# Tuning a nanobody against a choline-binding protein

How can a binder grip a surface where charged and greasy side chains lie close together? This site on the choline-binding protein of Ligilactobacillus salivarius mixes valines and tyrosines with acids and lysines, and covering a nonpolar patch can mean stripping water from a charge beside it. All structures and binding effects here are computed predictions, with no experimental measurements behind them.

Target sequence: MTIGEKYIPTQDKVVWYSDDGTMLYGWQNIDGKVYYFDKVTGKMTVGQKNIGGHWYLFDSKGVMQRGFQYISYQNKTVYYNKDGWMLYGHQLINGKKYYFNTITGAKE

Starting nanobody: QLQLVESGGGLVQAGGSMRLSCAASRNLEYDSVGWHRQAPGKQRELVAKIFLRYTHYADSVKGRFTISRDNTKNTVYLQMNSLKVEDTAVYYCAAKLYDEDREYWGQGTQVTVSS

Folding the sequences together gives this model.
């Protein structure tokens, strides 16, 4: 069975089609992995993205990341909660206390 | 501000090979990076581009040119094989940032294919 993922070179975007041929938009859970498709264009989100006032991280396959993540080109470690939100300030994670810069999210 | 610097151009005989490099001032792992070319008296045309794991080629170069990326060096390459005189052009590296509508261009490098 062909995956619903489609690269569209003329528009530099990746989209997904459901089994009935309709393009997917917004938040999607596909086989237990969370994706975000632009609500207007259907463009799959990769990298860091602010959605609804929260910063998320999506990998090169479009999958939303959770937990501690090292952002190499910014040289920082940040934390994304179970909803995918980058956390700031004082946080208790797995019984340990952390502090994340309130502007950048960088673990201090 | 993103800077792109092309290198590797020059003179080559038809049937030969050449590799172009595009060094970026920052990581472009999540962005579309491509090579365009402009021959004398012609419109600039897309040659090849790479986005994530996807590549795309103009029909005129398919099977002869290969685009690739080394994210550890922030560099995108164009391997050009079986060169033809009609491949003679100024080759430009361009990047389109995926999360913005900004496009950046290098200054170009001349490729001349002699018969």

Numbering runs sequentially along each chain, without an antibody scheme, and CDR1, CDR2 and CDR3 are the nanobody's binding loops. Each step makes one substitution in the best design so far and is compared with that design.

## L52N

What happens when L52N puts a polar amide in CDR2? Predicted affinity is about the same, so leucine stays. Leucine rests against the target's V46 and S60, whereas asparagine hydrogen-bonds to the S60 backbone. That bond, with new contacts from CDR1, may offset the lost packing.

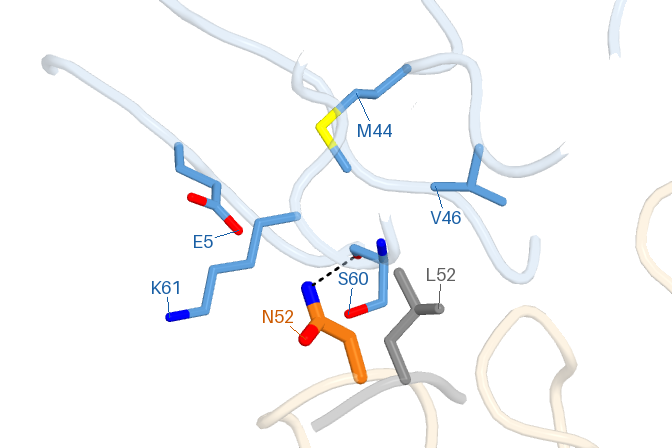
L52N near target E5, V46 and S60, with the old side chain gray, the new one orange and target residues blue. In every panel, a dashed line is a polar contact in that particular model; the description keeps to bonds found in a majority of the models.

## Y54N

How does Y54N, which removes a CDR2 ring, fare? It leaves predicted affinity essentially unchanged and is not kept. Tyrosine hydrogen-bonds to target E5 and lies against Y7 and V14, while asparagine retains only Y7. A new salt bridge from binder K96 to target D12 may compensate.

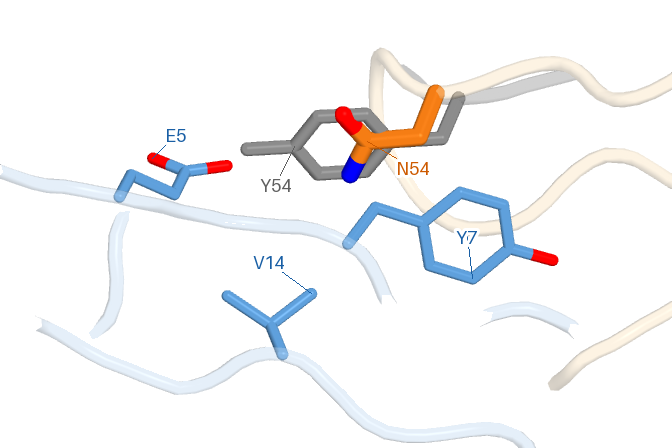
Y54N beside target E5, Y7 and V14.

## Y54L

What about a nonpolar replacement, Y54L? Predicted affinity again holds level, and tyrosine remains. Leucine also touches only target Y7, which suggests that the bond to E5 is dispensable.

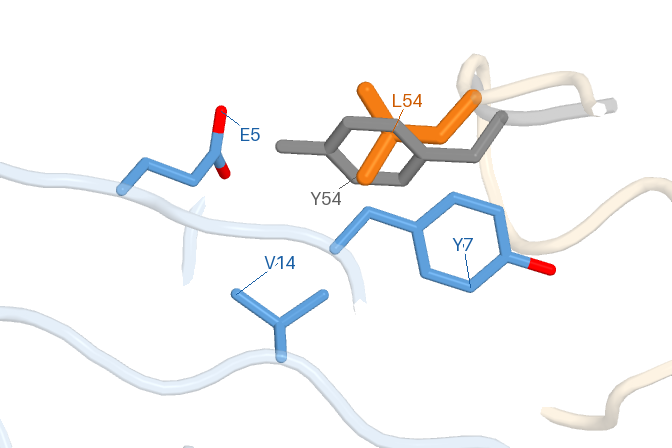
Y54L with target E5, Y7 and V14.

## E100N

What follows when E100N removes a negative charge from CDR3? Predicted affinity is higher, making this the best design so far. Neither residue has a steady contact with the target, so the effect seems indirect. Binder K96 gains packing and a salt bridge with target D12, and binder Y98 reaches target K13. The bridge also appeared with Y54N, so it may be only part of the explanation.

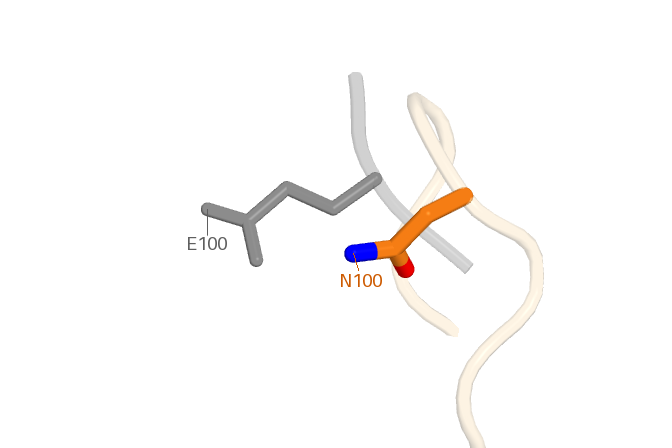
E100N, with no target residue near enough to draw.

## Y30F

Does Y30F, which takes a hydroxyl from CDR1, make a difference? There is little change in predicted affinity, and Y30 stays. Both rings cover target V46, G47 and S60, so the ring appears to do the work.

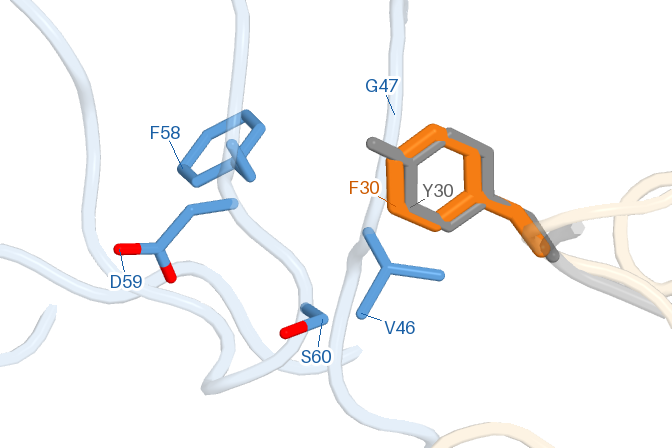
Y30F against target V46, G47 and S60.

## D99P

How does CDR3 respond to D99P? Predicted affinity is lower, and aspartate is retained. Neither side chain steadily touches the target, but the neighbouring binder Y98 loses its contact with target K13 and its hydrogen bond to the V14 backbone. Proline restricts backbone geometry and may bend the loop unfavorably.

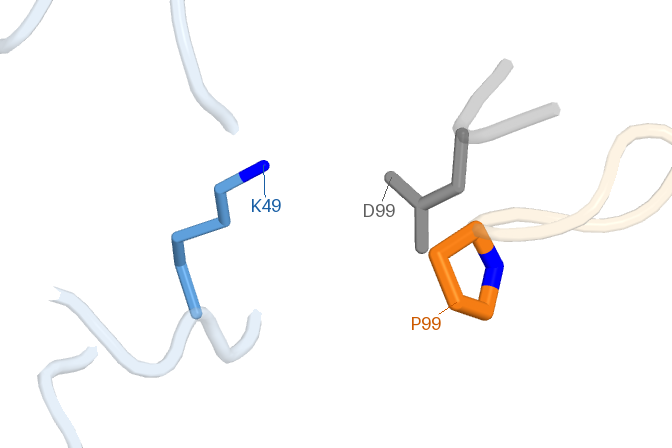
D99P with the target's K49.

## Y98M

What if Y98M exchanges a CDR3 ring for a flexible chain? The result is lower predicted affinity, so tyrosine stays. It lies against target K13, K43 and V46, hydrogen-bonds to the backbones of V14 and M44, and bonds to K43 through its own backbone. Methionine touches only target D12, probably too little to replace that network.

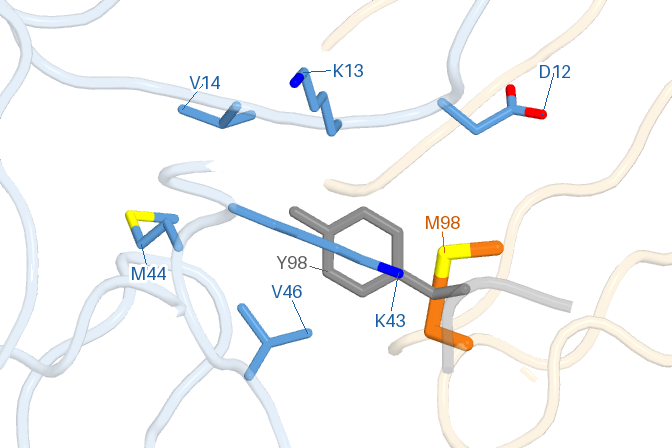
Y98M among target D12, K13, V14, K43, M44 and V46.

## R102T

What does R102T do by removing a positive charge from CDR3? Predicted affinity hardly moves, and the substitution is set aside. This fits a position where neither residue makes lasting contact with the target.

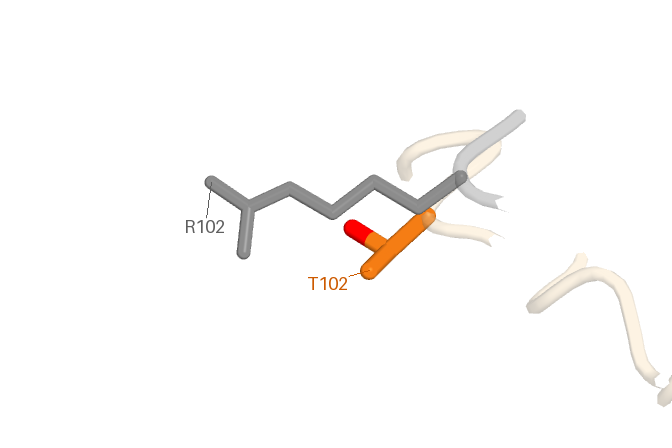
R102T, with no target residue within drawing range.

## S32D

How does an acid in CDR1, S32D, turn out? It lowers predicted affinity and is dropped. Serine touches target D12 and hydrogen-bonds to it. Aspartate instead sets one negative charge beside another, making repulsion the likely cause.

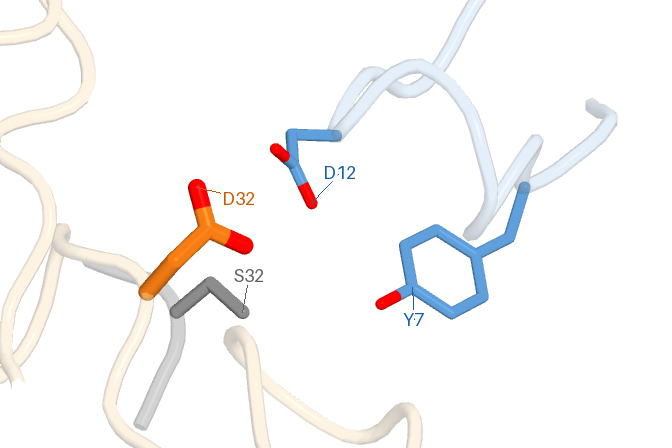
S32D near target Y7 and D12.

## L52E

What happens with an acid in CDR2, L52E? Predicted affinity is far lower, and leucine is kept. Leucine sits on target V46 and S60, but the glutamate variant cannot be placed reliably, so its contacts are unknown. One possible reason is the cost of burying a charge against valine, which neutral asparagine avoids.

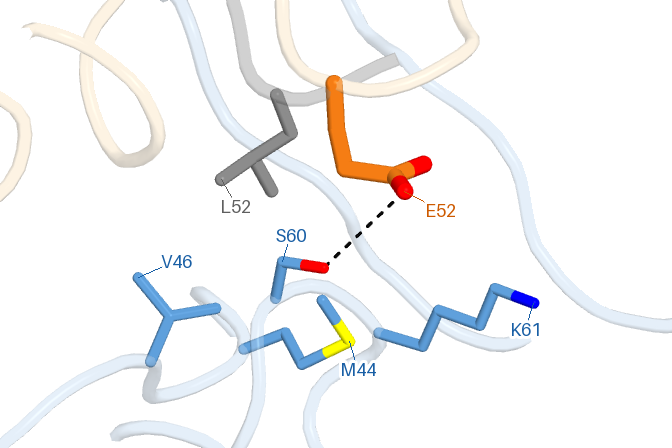
L52E with target M44, V46, S60 and K61.

## S32R

How does S32R, a positive charge in CDR1, compare? Predicted affinity is similar, so serine remains. Arginine touches target D12 but also approaches the positive target K43, and binder K96 loses its bridge to D12. These effects may cancel any attraction to the acid.

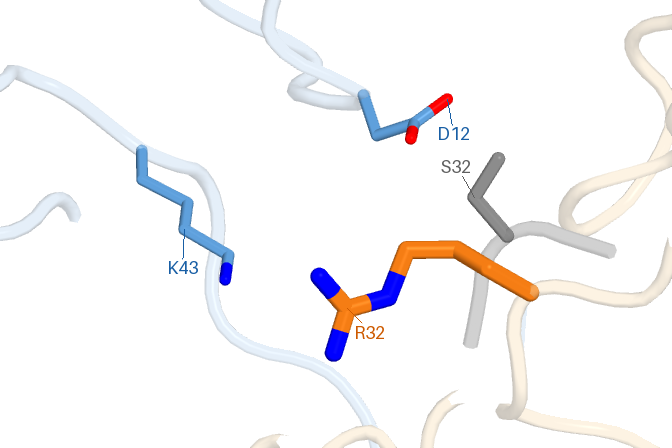
S32R near target D12 and K43.

## F51Y

What comes of adding a hydroxyl in CDR2 with F51Y? Predicted affinity is far higher, and the substitution joins E100N in the best design so far. Phenylalanine contacts target Y7 and V14, while tyrosine lies along Y7, D12 and K13. A polar tip plausibly suits these charged neighbours.

Binder Y98 shifts too, giving up its contact with target K13 and its bonds to V14 and K43, while reaching G47 and hydrogen-bonding to the Q48 backbone. The gain may therefore involve both loops.

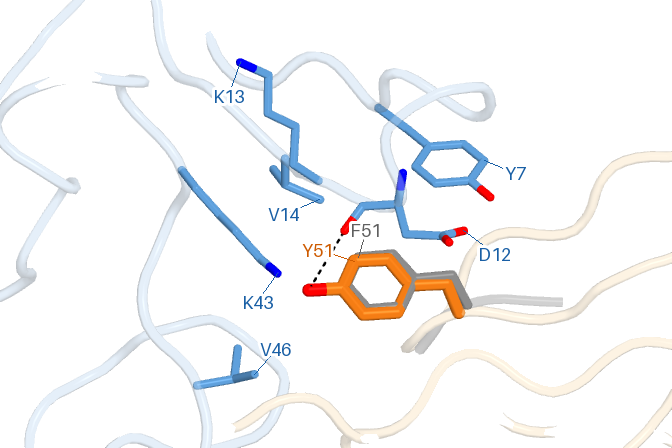
F51Y among target Y7, D12, K13 and V14.

## K96R

Does K96R, exchanging one CDR3 base for another, matter? Predicted affinity stays about level, and lysine is retained. Lysine packs against target D12 and forms a salt bridge with it, whereas arginine only grazes it. The contacts do not explain why this costs so little.

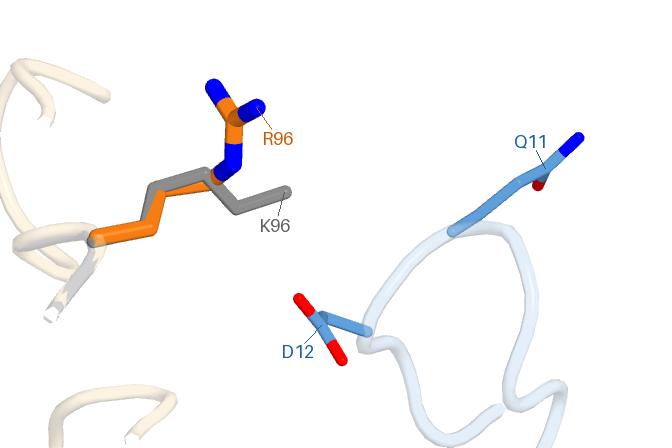
K96R beside target Q11 and D12.

## Y98Q

What is the effect of Y98Q in CDR3? Predicted affinity falls, so Y98 stays. Tyrosine now covers target V46 and G47 and hydrogen-bonds to Y73 and the Q48 backbone. Glutamine offers just a hydrogen bond to target K43, and binder K96 loses hold of D12. Taken with Y98M, this suggests that the position benefits from a broad ring with a polar tip.

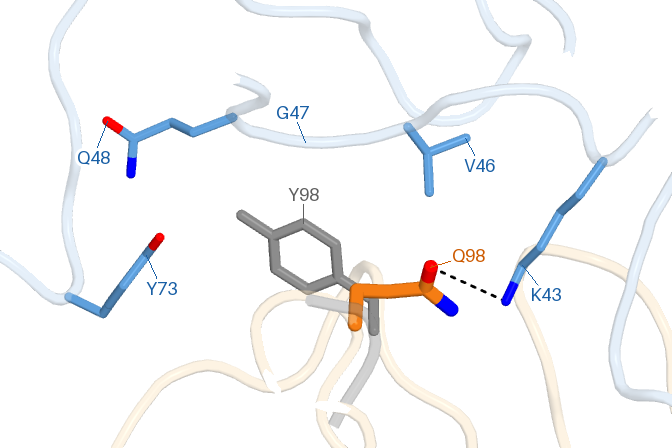
Y98Q with target K43, V46, G47, Q48 and Y73.

## S32V

What happens when S32V makes this CDR1 position nonpolar? Predicted affinity is higher, and valine is carried forward. It gives up serine's hydrogen bond to target D12 but still rests against that residue. The contacts alone do not explain the gain, though valine may fill the space more snugly.

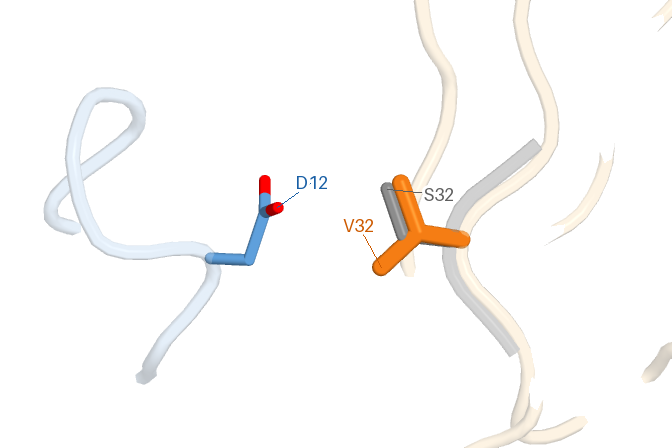
S32V beside target D12.

## L52F

How does a larger nonpolar residue in CDR2, L52F, fare? It gives far lower predicted affinity and is discarded. Phenylalanine touches target V46 and S60 just as leucine does, but binder Y51 loses its packing with target D12, and binder Y54 with target E5. The bulkier ring may push the loop out of place.

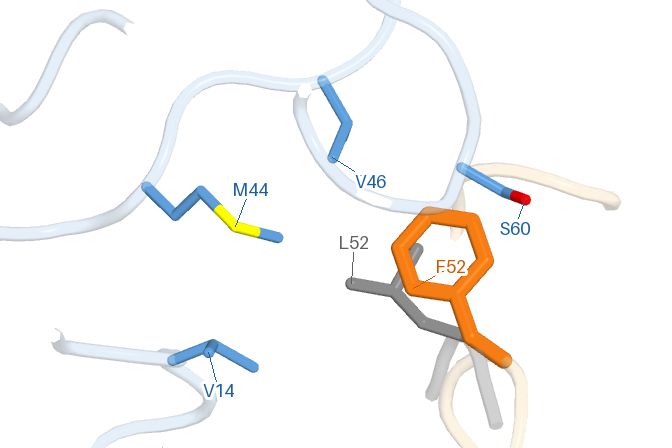
L52F near target V14, M44, V46 and S60.

## V32L

What does the extra carbon of V32L do in CDR1? Predicted affinity is much the same, and valine stays. Both residues lean on target D12, although with leucine the salt bridge from binder K96 disappears. As with K96R, that bridge seems expendable.

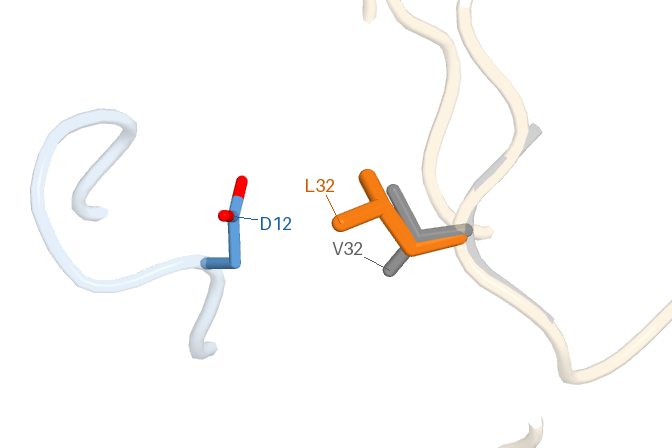
V32L beside target D12.

## What this target wants from a binder

The best design overall carries S32V/F51Y/E100N, and its predicted affinity is far higher than that of the start.

Final sequence: QLQLVESGGGLVQAGGSMRLSCAASRNLEYDVVGWHRQAPGKQRELVAKIYLRYTHYADSVKGRFTISRDNTKNTVYLQMNSLKVEDTAVYYCAAKLYDNDREYWGQGTQVTVSS

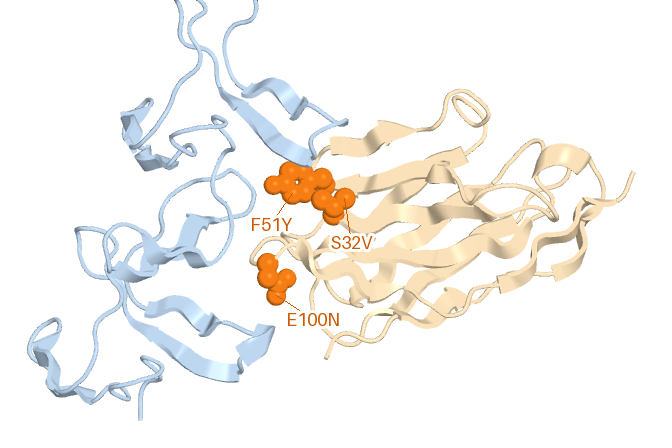
The final complex, with the target pale blue, the binder pale orange and the S32V/F51Y/E100N side chains as orange spheres.

The predictions favor an interface built around aromatic rings. Tyrosine at binder position 51 spans target Y7, D12, K13 and V14, while tyrosine at 98 covers V46 and G47 and hydrogen-bonds to Q48 and Y73. At 30, either tyrosine or phenylalanine serves. Position 52 suits a medium-sized neutral residue, leucine or asparagine, and 32 does best with valine or leucine against target D12. Away from direct contact, asparagine is preferred to glutamate at 100.

Binder K49 and R53 form salt bridges with target D12 and E5 respectively, though no step tests their importance. Positions 54, 96 and 102 tolerate the replacements tried. The predictions argue against an acid at 32 or 52, a bulky ring at 52, proline at 99 and the loss of tyrosine at 98.